# Designing an antibody against Integrator complex subunit 8-like protein

The target, Integrator complex subunit 8-like protein from Dictyostelium discoideum (possibly one domain of it): MNKIFGVKIDSQQKKRQQSNKNLTVFNNGRYLIYIGDIHFDRKFHREALRYYLLGCGLETAFYSDPVKTSVTNSKYLTFLSRRIFDCFYFLRAPMQAIVVSQFFGNLNQTCLVSFKIIQEEYYQLDTNYFQYIWELPLLEILLTTFTKQKDLKKIYLINQIISNPIINENNHPDIRKNFIKNTKHNFWKAISSNYLLQ

The starting antibody Fv: VH: QVQLQESGPGLVRPSQTLSLTCTVSGYSISSDYYWSWVRQPPGRGLEWIGYIYYRGSTYYNPSLKSRVTMLRDTSKNQFSLRLSSVTAADTAVYYCAREYDFWSDAFDIWGQGSLVTVSS VL: DIQMTQSPSSLSASVGDRVTITCRASQSISDYLNWYQQKPGKAPKLLIYAASSLQSGVPSRFSGSGSGTDFTFTISSLQPEDIATYYCQQSYSTPYTFGQGTKVEIK

Computed backbone of the complex, before any changes:
Amino acid sequence: MNKIFGVKIDSQQKKRQQSNKNLTVFNNGRYLIYIGDIHFDRKFHREALRYYLLGCGLETAFYSDPVKTSVTNSKYLTFLSRRIFDCFYFLRAPMQAIVVSQFFGNLNQTCLVSFKIIQEEYYQLDTNYFQYIWELPLLEILLTTFTKQKDLKKIYLINQIISNPIINENNHPDIRKNFIKNTKHNFWKAISSNYLLQ
Amino acid sequence: QVQLQESGPGLVRPSQTLSLTCTVSGYSISSDYYWSWVRQPPGRGLEWIGYIYYRGSTYYNPSLKSRVTMLRDTSKNQFSLRLSSVTAADTAVYYCAREYDFWSDAFDIWGQGSLVTVSS
Amino acid sequence: DIQMTQSPSSLSASVGDRVTITCRASQSISDYLNWYQQKPGKAPKLLIYAASSLQSGVPSRFSGSGSGTDFTFTISSLQPEDIATYYCQQSYSTPYTFGQGTKVEIK
């Protein structure tokens, strides 16, 4: 299982050796991601998640307040989002994993992996994270699933999100795009508060 | 490999409607992204015309909005531009382009361009 | 509308020279600034997005920097195949707008 979702142990060893003497942990987000990979390979997914979240924050400024739009290292976010997704999946936090899948940068892949989780875990999806779903096709998958299962509370919650005029596809693109940016940053703040501070 | 190809008449008479079609291969235009038209008058800079969103909604440059319509045909994987009441000022190379909104709304894939000349 | 002003409008340089092009926005656009290369008779090609991020497959001699209103595009060592017109483009607010272009030639 040392290759789950695409990271080889040999690469991790090389990065560990490269970074060890001349950098502090908090000055090098790539070093923190490397430590996260070591924990992940050892199946310590909570510890891996903490290092991934800290590394992401240093590389992307996602934890800034006010939130900066200079998330120019989003290639780290795309790569790291798959590792964070895996951490949430193995920690039995499926709704958080579904939210993170929206960061893959590939909507078809987002829908594919999230559809599988939704079909398997629909009855225990945490409704506190529904507010962080911005992809309309993903909201439609959730709504269809909850409708088939006759889960009236979750149907109501998803319908309130879908009917929000801010995310409507006919709305002015600048308004919708700014909402998505804020939603991304609010999610990262929420999971950082929940998983880094514990 | 995603590819975009423009097609349509190269010559349009003044006051008529310019019509262009972009055929997309290697990716469904209804799966993601903003699908845009951008034009370039000969020897001049680039002007964004508007987009059609993967879900079908449109947004047009206000400078052209009164004359622009964009449509799509998802069964043929095509999106089109109609520009009405053309004049010589509308002579340009017309490009279709994919806008990738995830990071910074850049146009990451372009068609080869189609020159449309407006002349009597 | 946000106006994008490039400088210079053209330049000539020798192979191996460092080339710098500037782009100024009429208002802050954060880092929503993209750079394109256009060779004669060809479509534009994205080189740099989000001010400083290098597009996949683009040589590392190309770089970008800046935030807010002032942006810089650099070719660290000009090559013969870099003869082209370069455009900046803001993607902060619709309508998206382009600079007027900078033509780069070899002496």

The antibody sits on a patch of helices and loops. Its CDR-H2 lies across target L107, L136, P137 and P173 and reaches the acidic E140 and E169. CDR-H1, CDR-H3 and the light chain converge on a charged helical stretch carrying target D174, R176, K177 and K181.

HC and LC mark heavy- and light-chain residues, and unprefixed residues belong to the target. Numbering is sequential along each chain, not by an antibody scheme. Nothing has been assayed: all structures and effects on binding are a model's predictions.

1. What happens when HC D32→R, HC F102→Y and HC W103→L are made together? HC D32 rests against L107, HC F102 lies on F103 and G105, and HC W103 has no consistent partner. The mutant comes out far behind in the prediction, so the starting design remains the current lead. The antibody can no longer be placed reliably on the target, and this mutant alone cannot show which substitution is responsible.

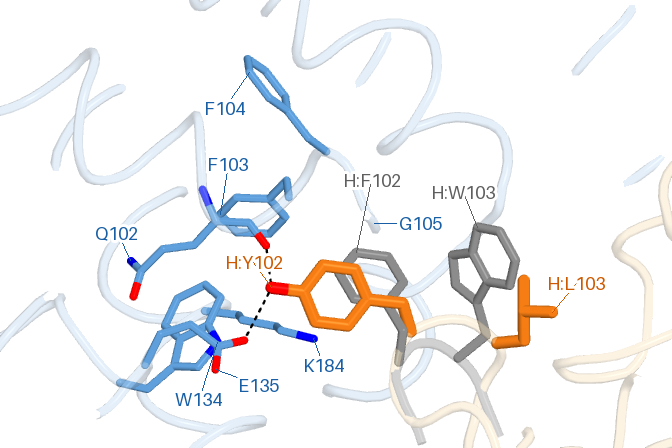
HC F102→Y and HC W103→L near target F103, G105, E135 and K184, with old side chains gray, new ones orange and target residues blue. These views use one predicted model apiece and draw its polar contacts as dashes; the text counts only contacts that most of the models share.

2. HC Y53 leans on E169; how does the larger ring of HC Y53→W fare? It is probably unfavorable in the computation and is not kept. The tryptophan lies against R176 instead, HC R55 stops packing against E169, and HC S57 loses its hydrogen bond to the E169 backbone. The extra bulk may disturb how CDR-H2 fits around that glutamate.

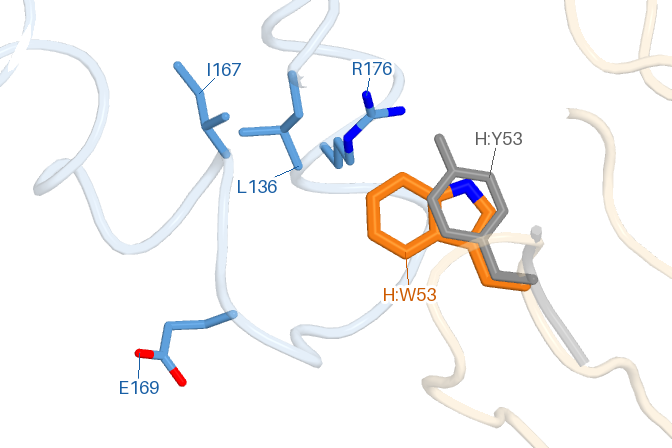
HC Y53→W among target L136, I167, E169 and R176.

3. What about HC D32→R and HC F102→Y as a pair, replacing the aspartate on L107 and the phenylalanine on F103 and G105? This mutant is expected to be a stronger binder and becomes the current lead. HC R32 keeps the L107 contact and adds a salt bridge to E135, which an aspartate would tend to repel. HC Y102 lies on G105 and N106, hydrogen-bonds to the backbone of N106 and L107, and bonds to K184 through its own backbone. Elsewhere, HC Y51 bonds to R176 and HC W103 settles against N73 and T78. Either substitution could supply the gain. Since mutant 1 differs only by HC W103→L, the leucine accounts for that setback.

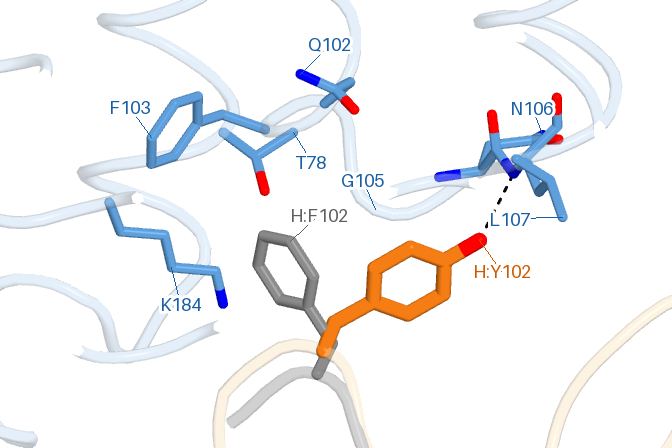
HC F102→Y beside target F103, G105, N106, L107 and K184.

4. How does the current lead respond to HC D105→E, LC S53→D and LC Y92→W? HC D105 forms a salt bridge with K177, while neither light-chain residue has a regular contact. The combination is computed to be unfavorable and is dropped. HC E105 still pairs with K177, LC D53 hydrogen-bonds to N73, and LC W92 meets K181. Surrounding contacts are reshuffled, with new hydrogen bonds appearing while HC Y51 lets go of R176 and HC Y54 of L107. No single cause stands out.

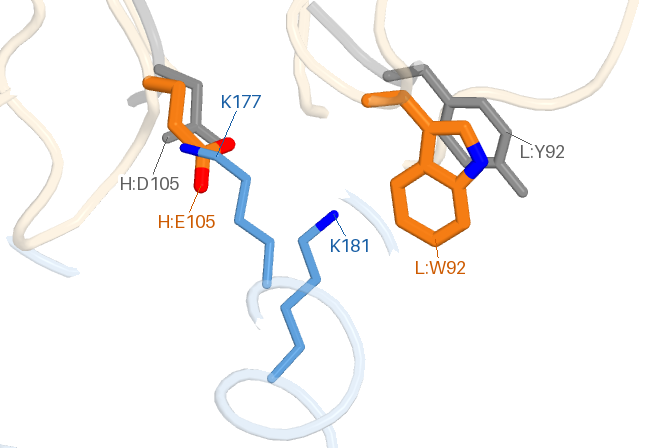
HC D105→E and LC Y92→W with target K177 and K181.

5. Suppose only LC S53→D and LC Y92→W are made, at those same unengaged positions: what then? The prediction is about level, and the current lead stays. The antibody shifts, letting LC D53 form a salt bridge with K8 and hydrogen bonds with T72 and N73, while LC W92 meets T69 and K181. Losses elsewhere, including HC Y102 against N106, may offset these gains. The comparison points to HC D105→E as the liability in mutant 4, perhaps because the longer side chain fits less comfortably beside K177.

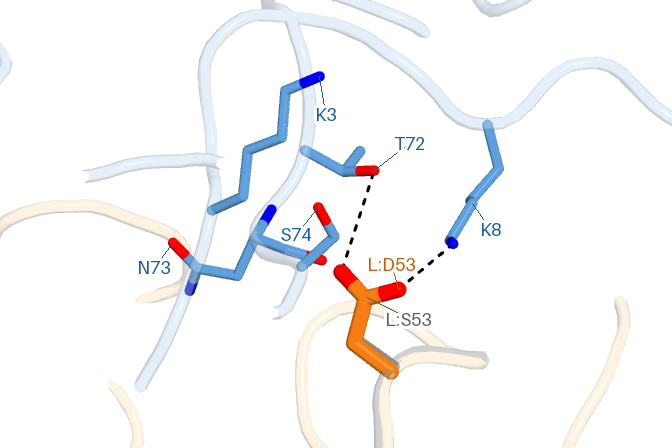
LC S53→D near target K8, T72 and N73, with the earlier binder superimposed on the new pose.

6. What follows from HC W103→F, LC S28→D and LC S53→D? The tryptophan covers N73, S74, T78 and G105, and neither serine holds on to the target. Predicted binding hardly changes, so none is carried forward. HC F103 lies on T72, N73, S74 and L77, LC D53 bonds to N73, and LC D28 finds no partner. LC Y49 gains hydrogen bonds to S74 as LC Y32 releases K181. A smaller aromatic ring appears acceptable at HC 103, at least in this company.

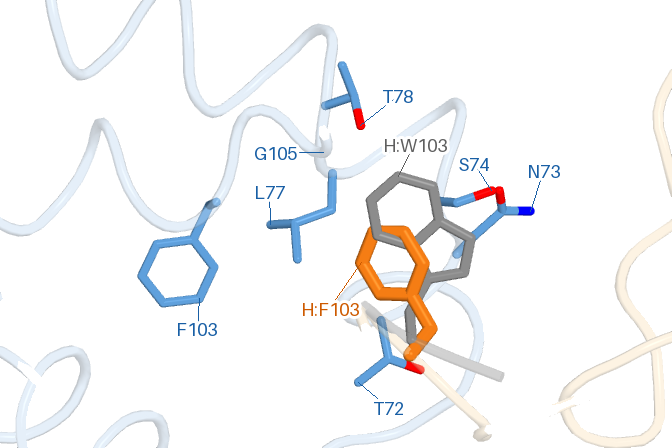
HC W103→F beside target T72, N73, S74, L77 and T78.

7. HC R55 lies along L136 and forms salt bridges with E140 and E169; what does HC R55→N do? The mutant is expected to be a far weaker binder and is discarded. No dependable binding arrangement emerges. Asparagine is short and neutral, so the likely cause is the loss of a long, positive side chain that ties into both glutamates.

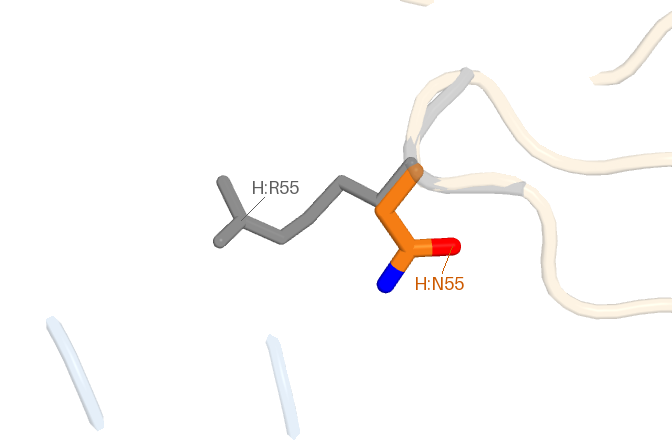
HC R55→N, with the earlier binder superimposed on the new pose.

8. How does LC S53→D behave alone, given that the serine has no lasting contact? It comes out slightly ahead in the prediction and joins the current lead. The aspartate just grazes K68, and HC W103 slips off G105. A loose attraction to the lysine could explain the small gain, although the varying partners of LC D53 in other mutants argue against one fixed interaction.

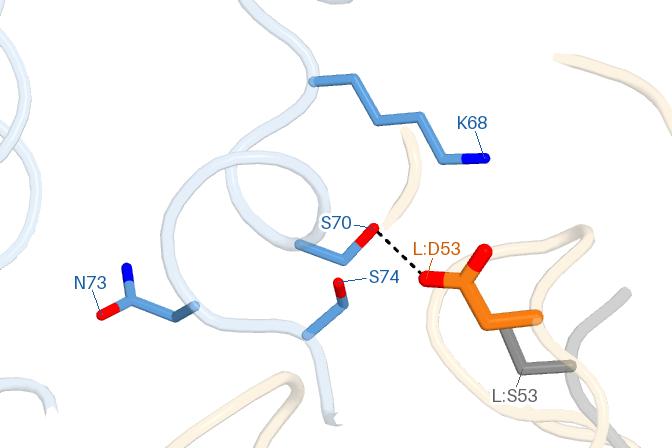
LC S53→D near target K68, S70, N73 and S74.

9. What is the effect of enlarging neighboring CDR-L3 residues through LC S91→Y and LC Y92→W? LC S91 has no settled partner, and LC Y92 only brushes D174 and K181. The pair is computed to be roughly neutral and is not adopted. LC Y91 remains unengaged, and LC W92 merely skims K181. HC Y100 picks up M1 and I4 while LC Y32 loses its packing against K181, so the added bulk seems mostly to trade peripheral contacts.

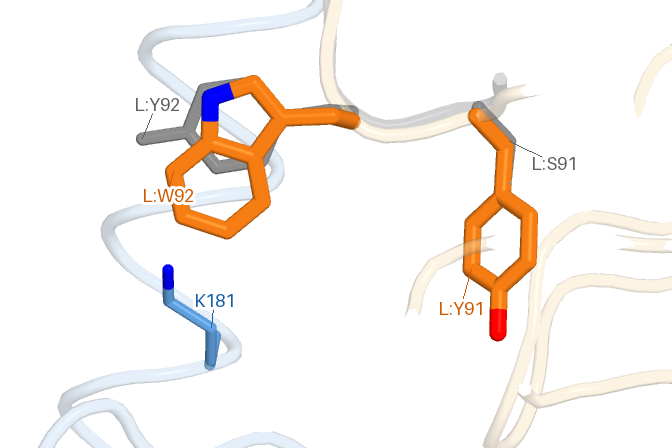
LC S91→Y and LC Y92→W with target K181.

10. Where do HC W103→Y, LC A50→D and LC Y92→W take the design? HC W103 now rests on N73, S74, K75 and T78, LC A50 just reaches K68, and LC Y92 lightly meets D174 and K181. The mutant falls far behind in the prediction, leaving the current lead in place. HC Y103 retains N73 and T78, while LC D50 grazes N73 and LC W92 grazes K181. These modest changes do not explain so large a drop.

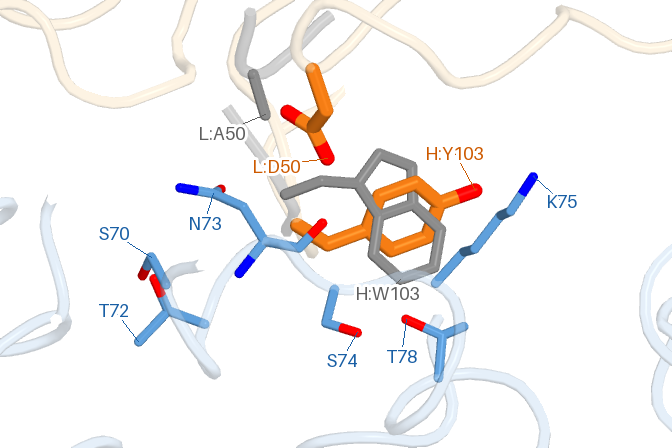
HC W103→Y and LC A50→D near target N73, S74, K75 and T78.

11. HC R32 rests on L107 and pairs with E135; how does HC R32→N compare? It is expected to be a weaker binder, so the arginine stays. Asparagine keeps the L107 contact but cannot form the salt bridge, and HC Y102 exchanges its hydrogen bond to the L107 backbone for one to E135. Aspartate, asparagine and arginine all touch L107, which suggests that arginine's advantage is delivering a positive charge to E135.

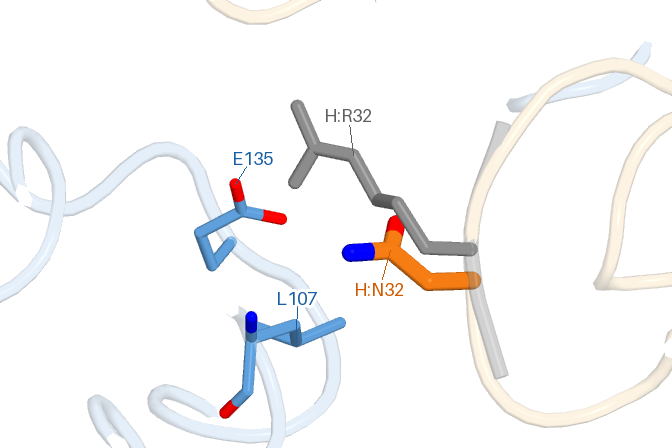
HC R32→N with target L107 and E135.

12. What if HC W103→Y is combined with LC Y92→F? The tryptophan again starts on N73, S74, K75 and T78, with LC Y92 at the fringe of D174 and K181. The pair is computed to be slightly favorable, and both enter the current lead. HC Y103 only brushes T69, LC F92 only brushes K181, and HC Y54 regains P137. Those contacts do not clearly account for the gain, and neither substitution can claim it alone. With HC Y103 tolerated here and LC W92 in mutants 5 and 9, LC A50→D becomes the main suspect in mutant 10, though it is not isolated.

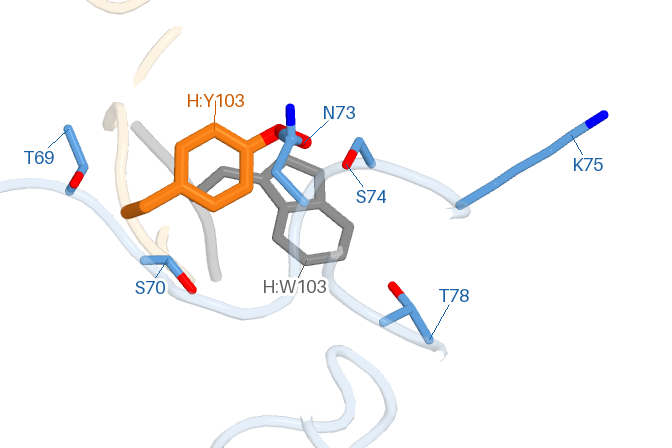
HC W103→Y near target T69, N73, S74, K75 and T78.

13. How do branched hydrophobic residues suit CDR-H2, in HC Y54→V and HC R55→I? The tyrosine lies on L107 and P137, and the arginine spans L136, E140 and E169. The prediction puts this mutant far behind, and it is set aside. Its position on the target becomes uncertain. As in mutant 7, removing the arginine's salt bridges is a plausible cause, and losing the tyrosine ring may add to it.

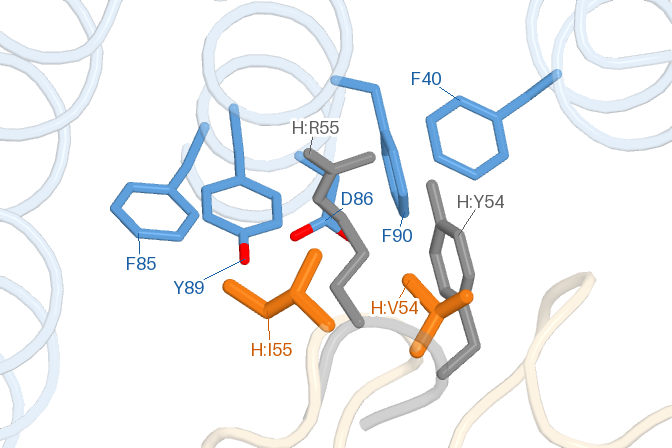
HC Y54→V and HC R55→I near target F40, F85, D86, Y89 and F90, with the earlier binder superimposed on the new pose.

14. What comes of HC R32→F and HC D105→L, where the arginine engages L107 and E135 and the aspartate pairs with K177? The change is computed to be strongly unfavorable, and the current lead stands. The antibody docks differently, with HC F32 against Y89, F90 and R92, and HC L105 faintly meeting Q109 and K116. The lost salt bridges probably help specify the original site, although their separate roles cannot be read from this pair.

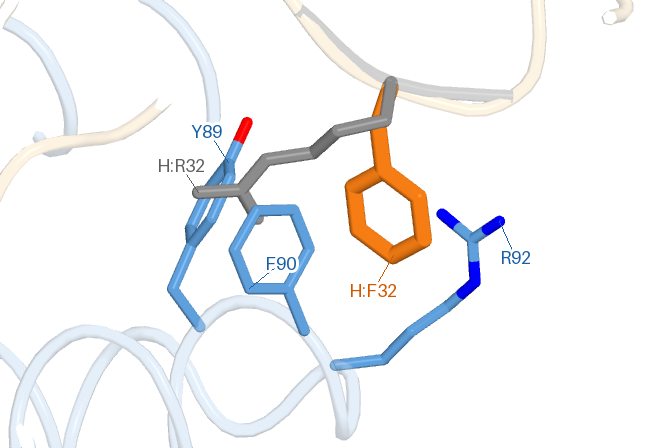
HC R32→F near target Y89, F90 and R92, with the earlier binder superimposed on the new pose.

The best design overall is mutant 12, which carries HC D32→R, HC F102→Y, HC W103→Y, LC S53→D and LC Y92→F. It comes out far ahead of the start in the prediction, with a confidently modelled interface.

Its sequence: VH: QVQLQESGPGLVRPSQTLSLTCTVSGYSISSRYYWSWVRQPPGRGLEWIGYIYYRGSTYYNPSLKSRVTMLRDTSKNQFSLRLSSVTAADTAVYYCAREYDYYSDAFDIWGQGSLVTVSS VL: DIQMTQSPSSLSASVGDRVTITCRASQSISDYLNWYQQKPGKAPKLLIYAASDLQSGVPSRFSGSGSGTDFTFTISSLQPEDIATYYCQQSFSTPYTFGQGTKVEIK

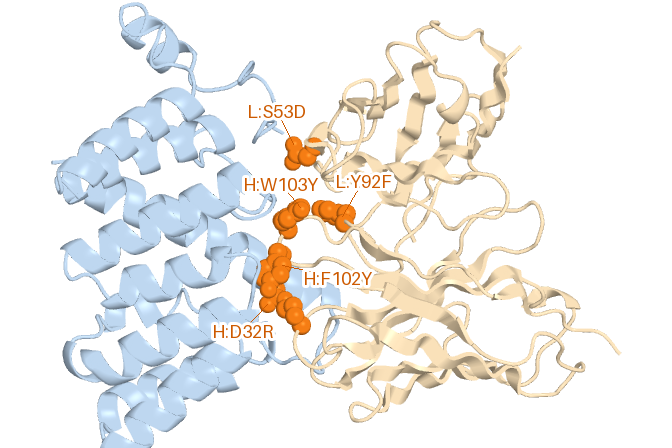
The whole final complex, with the target pale blue, the binder pale orange and side chains that differ from the start as orange spheres.

Against this target, the predictions favor matched charges with suitable reach. That means arginine at HC 55 for E140 and E169, arginine at HC 32 for E135, and acidic residues at HC 99 and HC 105 facing K177, with aspartate preferred to glutamate at HC 105.

Around those charges, the favored design uses tyrosines, whose rings pack and whose hydroxyls can hydrogen-bond. HC Y102 follows G105 to L107, HC Y53 and HC Y54 cover E169, L107 and P137, and HC Y34, HC Y51 and HC Y59 meet the stretch from H172 to K177. LC Y32 and LC T94 add contacts with K181 and D174. At the margins, the predictions accept an aromatic residue at HC 103 and slightly prefer aspartate at LC 53.

They disfavor replacing the salt-bridging residues tested here with neutral or hydrophobic ones, putting leucine at HC 103, probably tryptophan at HC 53, and possibly aspartate at LC 50. Extra bulk at LC 91 and LC 92 brings no computed benefit.